# Side-chain changes in a minibinder against a glutaredoxin-like domain

The target is a glutaredoxin-like domain from Corynebacterium.

Target sequence: MRRVELMVRESCGSCARVAEQIAPVVAKHGASLSLVDVDKAADPELAMEYGDRLPVVVIDGEEFACWEVDNEDLAAELR

Starting binder sequence: GENERRIEASIQENVRIFREVVERLGFSEAELEKVTRRLYQIARNGKPAGHSVEQVKRAFRKLLERSIRNLIRKKAAQ

Computed backbone of the complex, before any changes:
């Protein structure tokens, strides 16, 4: 099962929109979707790594996209 | 425009750096092609959102750092 993580933060105005946009594609492909708040996560390095370019989609530990997501590209990646 | 040229030059510099890593570690051209697509994707995403050239270049650097780290981990696991 592929693991999709969306890196987010509370001040990120677009993060909720992108989460809603990708959720149906992730579900359709039987992958899991987790929203990871970079400021609340146990790993303090997440905010340093992702915090200036949120939201970030990470798939199985590999960065896929930041700021925006093309759902066709995401579907192809998850196939 | 000048910003597009600066972004394109930055993409090519990142591709050049990543190619050397891919070759040195013995990974395939497929890894380089994937990162190259992601660099252009970042550039395309940044323009309509109004991100500066500097923000785009920083996103390139972060992608490259993670991608290199991932290849090193893959190599160590072999």
């Amino acid at each position: 099962m592929r693991r999709v993580e969306l890196m987010v933060r509370e001040s990120c105005g677009s993060c909720a929109r992108v989460a809603e946009q990708i959720a149906p594609v992730v579900a359709k492909h039987g992958a899991s979707l987790s929203l990871v708040d970079v400021d609340k996560a146990a790993d303090p390095e997440l905010a340093m790594e992702y915090g200036d370019r949120l939201p970030v989609v990470v798939i199985d530990g590999e960065e896929f996209a930041c700021w925006e997501v093309d759902n066709e590209d995401l579907a192809a990646e998850l196939r | 425009g000048e910003n597009e040229r600066r972004i394109e030059a930055s993409i090519q510099e990142n591709v050049r750096i990543f190619r050397e890593v891919v070759e040195r570690l013995g990974f395939s051209e497929a890894e380089l092609e994937k990162v190259t697509r992601r660099l252009y994707q970042i550039a395309r995403n940044g323009k309509p959102a109004g991100h500066s050239v500097e923000q785009v270049k920083r996103a390139f650097r972060k992608l490259l750092e993670r991608s290199i780290r991932n290849l090193i981990r893959k190599k160590a696991a072999q």

Nothing here is measured; every structure and outcome is a computed prediction.

## Trial 1: methionine in place of Ile42

With methionine in place of the binder's Ile42, predicted binding is weaker than for the starting design. From helix 2, either side chain rests against the target's Cys66 and Trp67, and only a few contacts shift elsewhere, so the cause is unclear. Rigid, branched isoleucine may simply cost less to hold still than flexible methionine. The starting design remains the current lead.

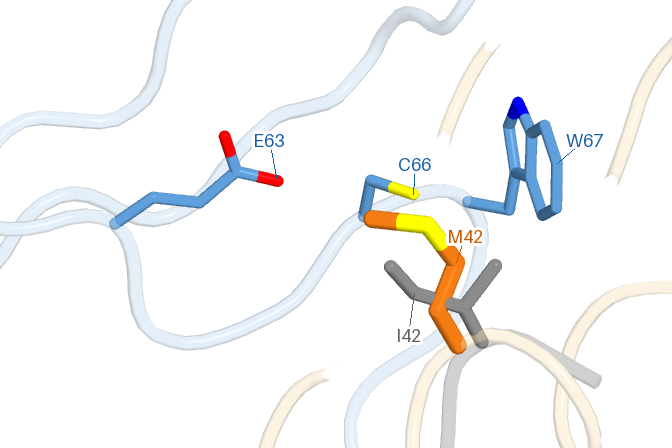
Methionine in place of Ile42 near target Cys66 and Trp67, with the old side chain gray, the new one orange and target residues blue. Throughout, dashed lines are the polar contacts of just the one model drawn; some don't hold up in repeat predictions, and the text doesn't count them.

## Trial 2: leucine in place of Ala59

As a result of leucine in place of Ala59, a great deal of predicted affinity is lost. The alanine, on binder helix 3, sets its methyl group against the target's Trp67. The leucine variant cannot be placed reliably on the target, which suggests too little room for the larger side chain. Alanine stays.

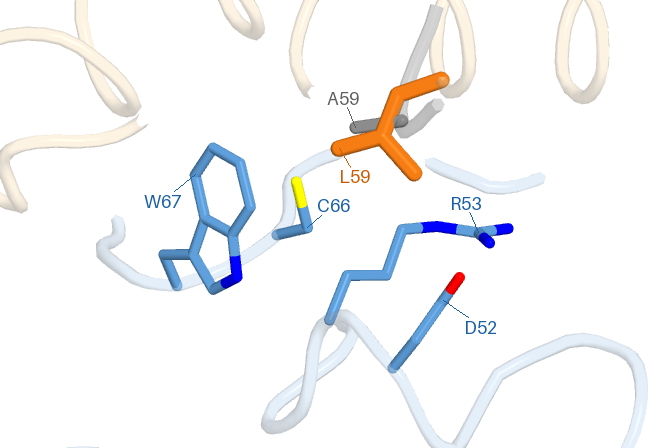
Leucine in place of Ala59, with target Asp52, Arg53, Cys66 and Trp67.

## Trial 3: threonine in place of Ala49

The predicted effect of threonine in place of Ala49 is strongly favorable. Alanine at this helix 2 position makes no consistent contact, whereas threonine reaches the target's Glu68 and packs against it. The extra bulk probably extends the interface along that target loop, with no hydrogen bond to the target seen from the new hydroxyl. This variant becomes the current lead.

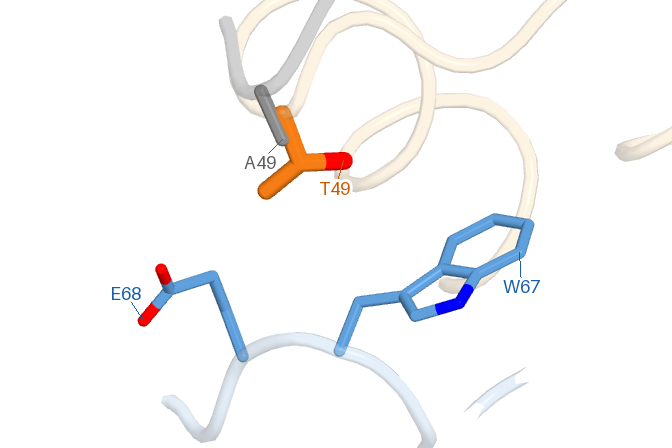
Threonine in place of Ala49, with target Trp67 and Glu68.

## Trial 4: alanine in place of Val56

With alanine present in place of Val56, modelled binding appears greatly diminished. Valine on helix 3 lies against the target's Trp67, while alanine only grazes it. Losing nonpolar contact with the large indole ring is the likely cost. The binder picks up a salt bridge from Arg38 to target Glu62 and a hydrogen bond from Lys62 to the target's Met48 backbone, but these evidently do not compensate. Valine is kept.

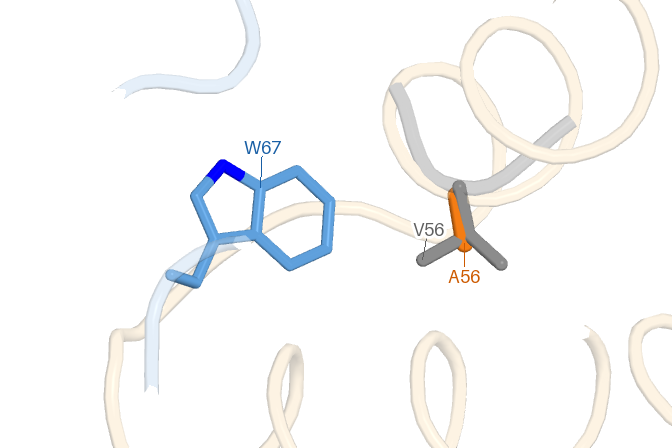
Alanine in place of Val56, beside target Trp67.

## Trial 5: isoleucine in place of Arg66, tryptophan in place of Asn70

Under isoleucine in place of Arg66 and tryptophan in place of Asn70, predicted affinity moves sharply downward. In the current lead, binder Arg66 forms a salt bridge with target Glu49 and a hydrogen bond with target Tyr50, while binder Asn70 bonds to the target's Gly61 backbone. The variant has no dependable bound structure. Hydrophobic groups on this part of helix 3 probably suit those polar partners poorly, though neither change can be blamed alone. Both are dropped.

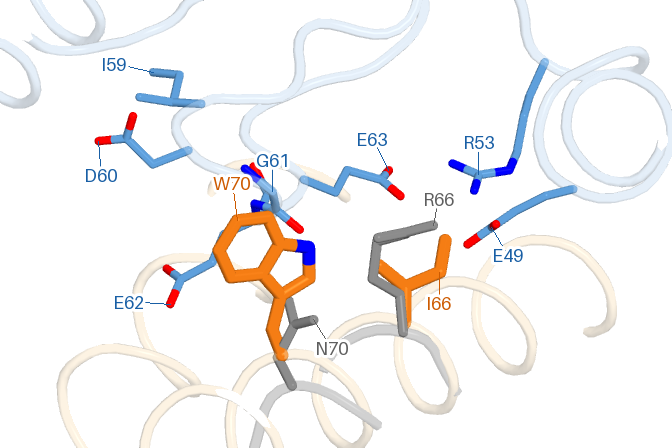
Isoleucine in place of Arg66 and tryptophan in place of Asn70, laid onto the earlier design's pose near target Glu49, Gly61 and Glu62.

## Trial 6: histidine in place of Leu63

With histidine in place of Leu63, computed binding is much weaker than for the current lead. Both helix 3 side chains lie against the target's Glu63, but the variant loses the hydrogen bond from binder Asn70 to target Gly61. Glutamate has a nonpolar stem beneath its charge, and leucine may fit it better than a flat, polar ring does. Leucine stays.

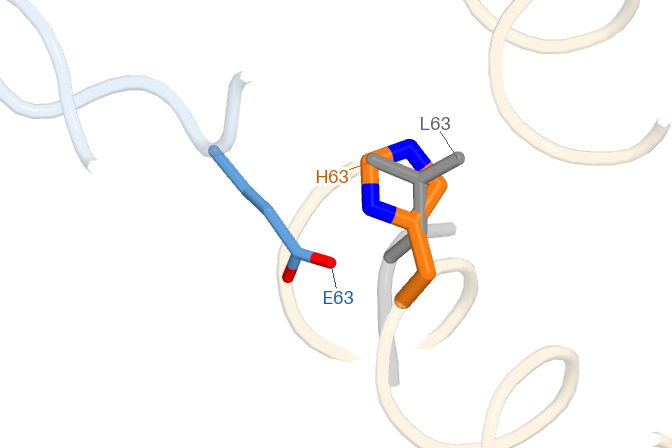
Histidine in place of Leu63, beside target Glu63.

## Trial 7: asparagine in place of Lys62

As a result of asparagine in place of Lys62, much predicted affinity is lost. The long lysine on helix 3 lies against target Arg53. Asparagine trades that contact for a hydrogen bond to the target's Glu49 backbone, and binder Ile42 comes away from target Trp67. The new bond and some added packing elsewhere seem worth less than what is given up, so lysine is retained.

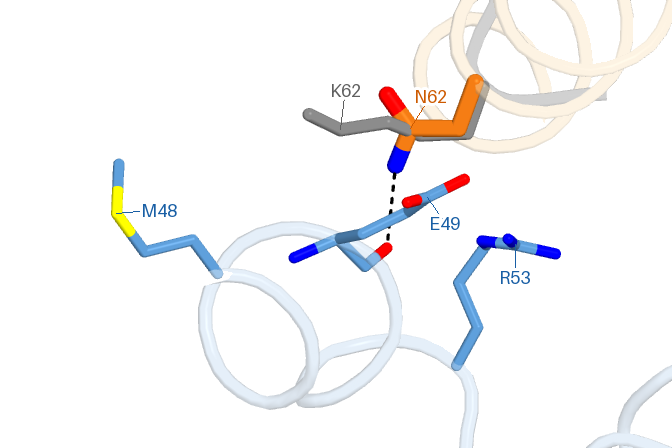
Asparagine in place of Lys62, with target Met48, Glu49 and Arg53.

## Trial 8: methionine in place of Arg66

The effect of methionine in place of Arg66 on predicted binding is detrimental. Methionine still reaches the target's Glu49 and Tyr50, but offers only packing where arginine supplies a salt bridge and a hydrogen bond. Binder Asn70 also releases target Gly61. Length alone apparently cannot substitute for the charged guanidinium group, and the current lead stands.

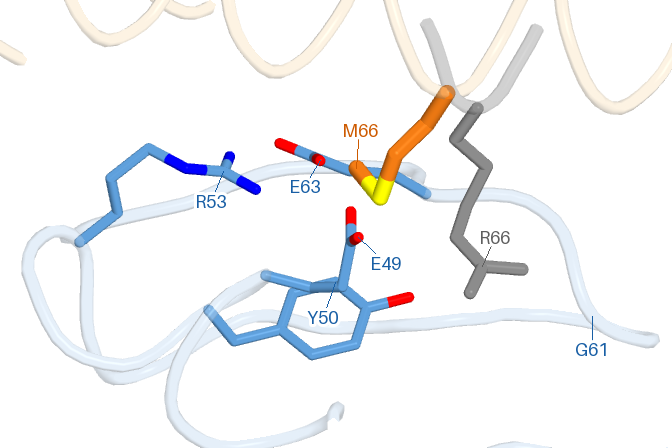
Methionine in place of Arg66, with target Glu49, Tyr50 and Gly61.

## Trial 9: lysine in place of Asn45

With lysine present in place of Asn45, modelled binding appears severely diminished. This helix 2 asparagine hydrogen bonds to the backbone of target Cys66 and Glu68 and nestles against target Trp67 and Glu68. No trustworthy arrangement emerges for the lysine variant. A compact amide can both donate and accept hydrogen bonds, so the longer, donor-only lysine is plausibly a poor match. Asparagine stays.

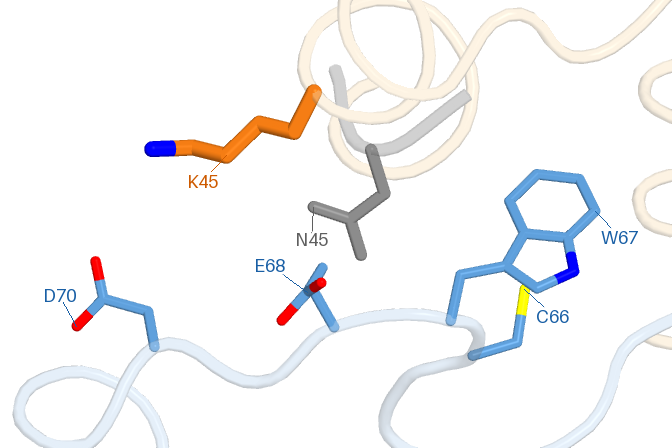
Lysine in place of Asn45, laid onto the earlier design's pose with target Cys66, Trp67, Glu68 and Asp70.

## Trial 10: threonine in place of Arg58

Under threonine in place of Arg58, predicted affinity moves upward. Arginine on helix 3 packs against target Asp52 and forms a salt bridge with it, whereas threonine hardly reaches it. Meanwhile, binder Lys62 gains a hydrogen bond to the target's Met48 backbone.

A salt bridge can be worth little once the costs of shedding water and ordering a long side chain are paid. Removing arginine may also let the nearby lysine settle better. The current lead now carries Thr49 and Thr58.

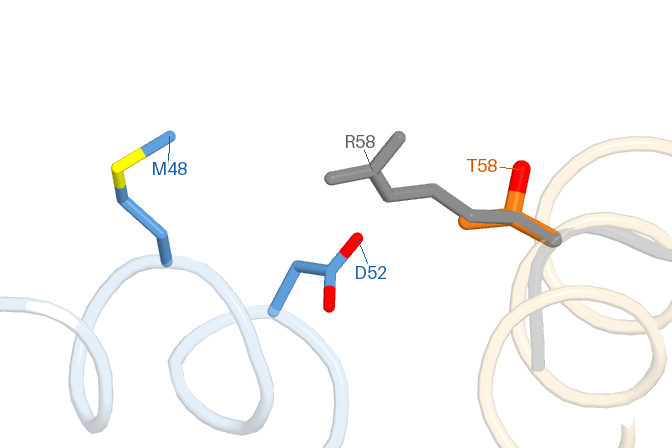
Threonine in place of Arg58, with target Met48 and Asp52.

## Trial 11: serine in place of Asn45

With serine in place of Asn45, predicted binding is far weaker than for the current lead. Serine preserves the backbone hydrogen bonds to target Cys66 and Glu68 and still touches target Trp67. It loses the packing against Glu68, and binder Asn70 lets go of target Gly61. These differences only partly explain so large a drop, but they suggest that asparagine's shape matters alongside its bonding. The change is discarded.

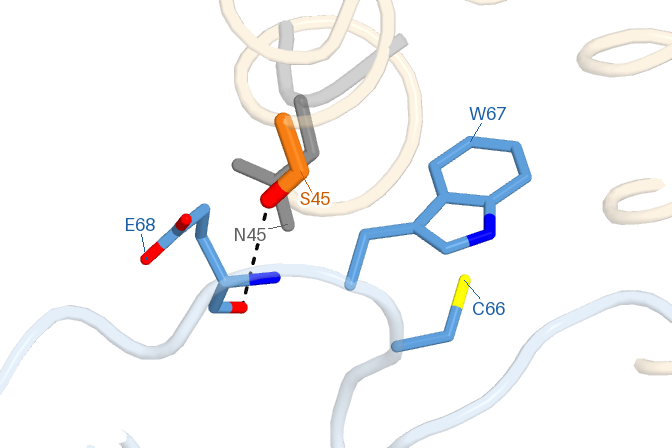
Serine in place of Asn45, with target Cys66, Trp67 and Glu68.

## Trial 12: lysine in place of Arg38, arginine in place of Gln41

The joint effect of lysine in place of Arg38 and arginine in place of Gln41 on computed binding is favorable. Both sit on helix 2, facing a target strand. Beforehand, binder Arg38 packs against target Phe64, bonds to its backbone and pairs with target Glu77, while binder Gln41 just rests against target Ala65.

Afterward, Lys38 forms a salt bridge with target Glu62 and meets target Glu63 through packing and a backbone hydrogen bond. Arg41 takes over the Phe64 contacts, keeps Ala65 and adds a salt bridge to target Asp73. Binder Lys74 loses its pairing with Glu62. The pair seems to cover this acidic surface more fully, though neither change is tested alone. Both enter the current lead.

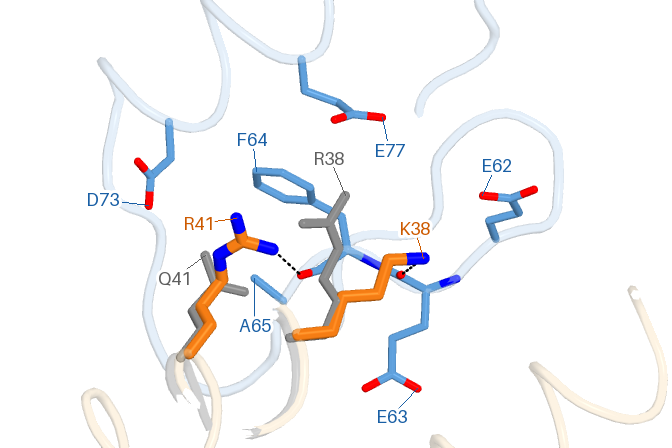
Lysine in place of Arg38 and arginine in place of Gln41, with target Glu62 through Ala65, Asp73 and Glu77.

## Trial 13: tyrosine in place of Arg44, glutamate in place of Lys62

With tyrosine in place of Arg44 and glutamate in place of Lys62 both present, modelled binding appears greatly diminished. In the current lead, Arg44 on helix 2 pairs with target Asp73. Binder Lys62 pairs with target Asp52, bonds to the target's Met48 backbone and lies against its Glu49 and Arg53. The variant yields no reliable complex. Removing positive charges and adding a negative one near acidic residues is a likely cause, but the changes cannot be separated. Neither is kept.

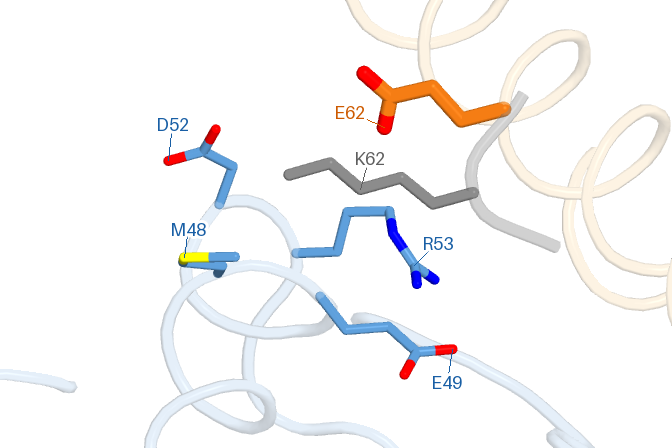
Glutamate in place of Lys62, with target Met48, Glu49, Asp52 and Arg53.

## Trial 14: phenylalanine in place of Arg66

Under phenylalanine in place of Arg66, predicted affinity moves steeply downward. The ring lies against the target's Glu49 and Glu62, without arginine's salt bridge to Glu49 or hydrogen bond to Tyr50. The bond from binder Asn70 to target Gly61 goes too. As with methionine, packing seems a poor substitute for polar bonds here, and a rigid ring may be harder still to accommodate. Arginine stays.

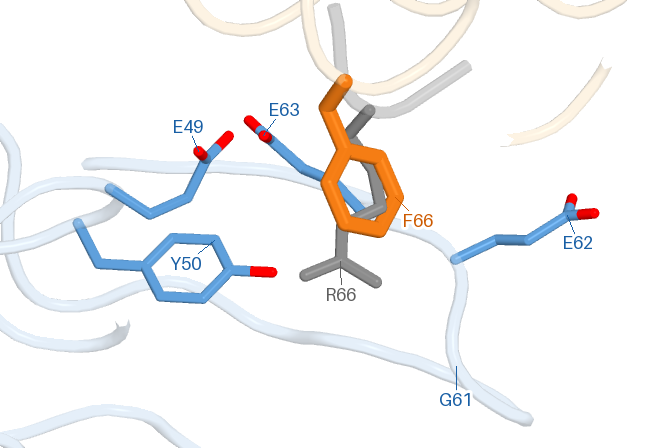
Phenylalanine in place of Arg66, with target Glu49, Tyr50, Gly61 and Glu62.

## Trial 15: valine in place of Ala59

With valine in place of Ala59, binding is expected to be much weaker than for the current lead. Valine keeps the contact with target Trp67 and also reaches target Arg53. However, binder Lys38 stops packing against target Glu63, and binder Asn70 loses target Gly61. Taken with the leucine result, this suggests that bulk here wedges the interface out of its preferred fit. Alanine is retained.

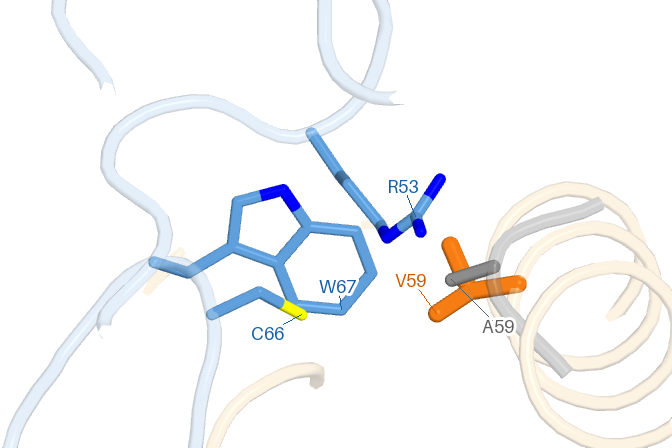
Valine in place of Ala59, with target Arg53, Cys66 and Trp67.

## Trial 16: serine in place of Ala59

As a result of serine in place of Ala59, predicted affinity is neither appreciably gained nor lost. Serine sits against target Trp67 as alanine does. Elsewhere, binder Asn45 slips off that ring and binder Arg66 adds packing against target Glu49. Tolerance of a hydroxyl, where valine and leucine fare badly, points to size as the main constraint. The current lead keeps alanine.

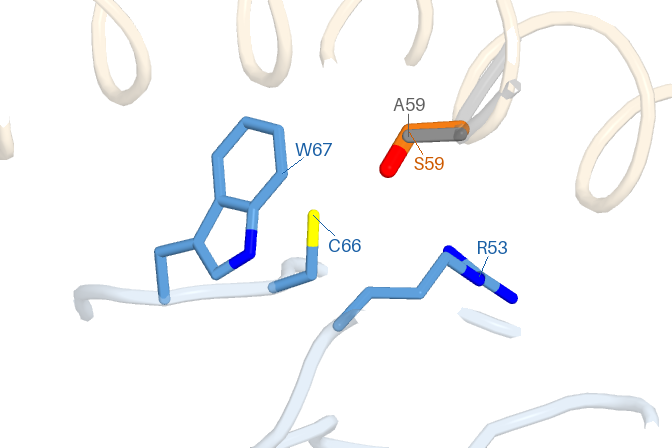
Serine in place of Ala59, with target Arg53, Cys66 and Trp67.

## Trial 17: isoleucine in place of Gln55, asparagine in place of Arg69

The predicted effect of isoleucine in place of Gln55 and asparagine in place of Arg69 is strongly detrimental. On binder helix 3, Gln55 only brushes target Trp67, and Arg69 only brushes target Glu49. Isoleucine makes fuller contact with the tryptophan, asparagine finds no lasting partner, and binder Asn70 loses its bond to target Gly61. Less positive charge near Glu49 might contribute, but the contacts do not show which change is responsible. Both are dropped.

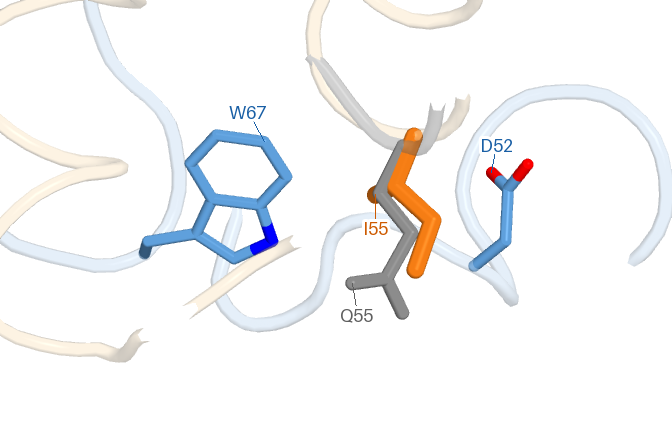
Isoleucine in place of Gln55, with target Asp52 and Trp67.

## Trial 18: arginine in place of Lys38 and of His51

In the presence of arginine in place of both Lys38 and His51, modelled binding appears essentially unaffected. Binder Arg38 keeps lysine's contacts and adds a salt bridge to target Glu77 and packing against target Phe64, while binder Lys74 regains target Glu62. In the binder's loop, Arg51 still lies against target Trp67 but lacks histidine's hydrogen bond to it, and binder Asn45 loses its packing there. Gains and losses may cancel, or both changes may matter little. Neither is carried forward.

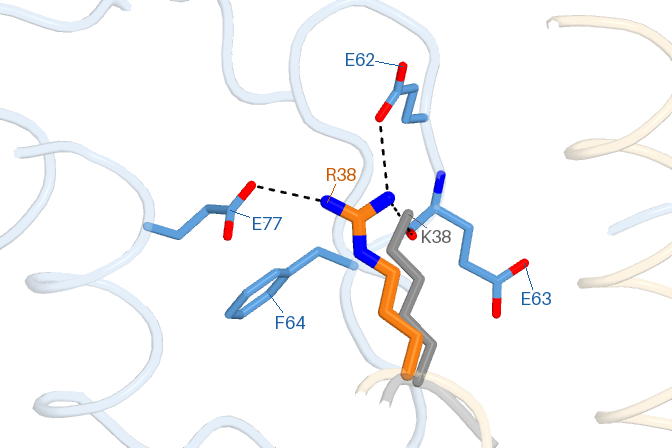
Arginine in place of Lys38, with target Glu62, Glu63, Phe64 and Glu77.

## The final design

The best design comes from trial 12. It carries lysine in place of Arg38, arginine in place of Gln41, and threonine in place of both Ala49 and Arg58. Its interface is modelled with confidence, and it is predicted to bind far better than the starting design.

Final binder sequence: GENERRIEASIQENVRIFREVVERLGFSEAELEKVTRKLYRIARNGKPTGHSVEQVKTAFRKLLERSIRNLIRKKAAQ

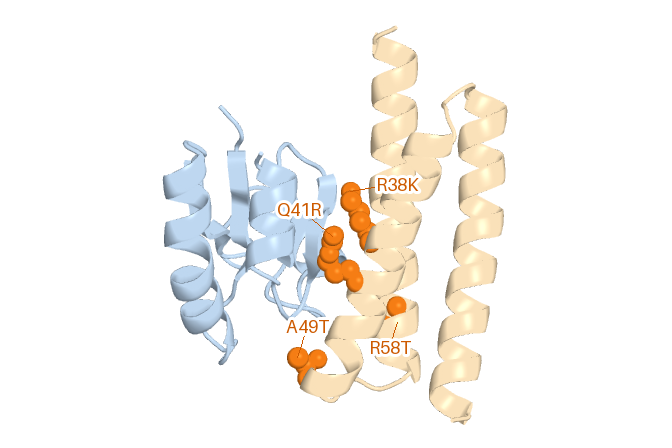
The final complex, with the target pale blue, the binder pale orange and side chains that differ from the start as orange spheres.

## What this target wants from a binder

The predictions favor a close fit around the target's Trp67, supplied by the binder's Ile42, Asn45, His51, Val56 and Ala59. Branched nonpolar side chains do best at 42 and 56, while 59 should stay as small as alanine or serine. Asparagine is preferred at 45, where it combines backbone hydrogen bonds with packing. Threonine at 49 extends this patch to target Glu68 and gives the largest predicted gain.

Around that patch, the predictions favor long, positive side chains facing the target's acids: binder Lys34 and Lys38 toward Glu62, Arg41 and Arg44 toward Asp73, Lys62 toward Asp52, and Arg66 toward Glu49. Single changes support this directly at 62 and 66. Charge is not favored everywhere, since threonine beats arginine at 58. Binder Leu63 is worth keeping against target Glu63, and probably so is the bond from binder Asn70 to target Gly61, which many poorer variants lose.

The predictions argue against adding bulk at binder position 59, trimming 56, replacing Asn45 with serine or lysine, shortening and neutralizing Lys62, or making 66 hydrophobic. A new contact is a poor guide by itself, because it often comes at the expense of another across the interface.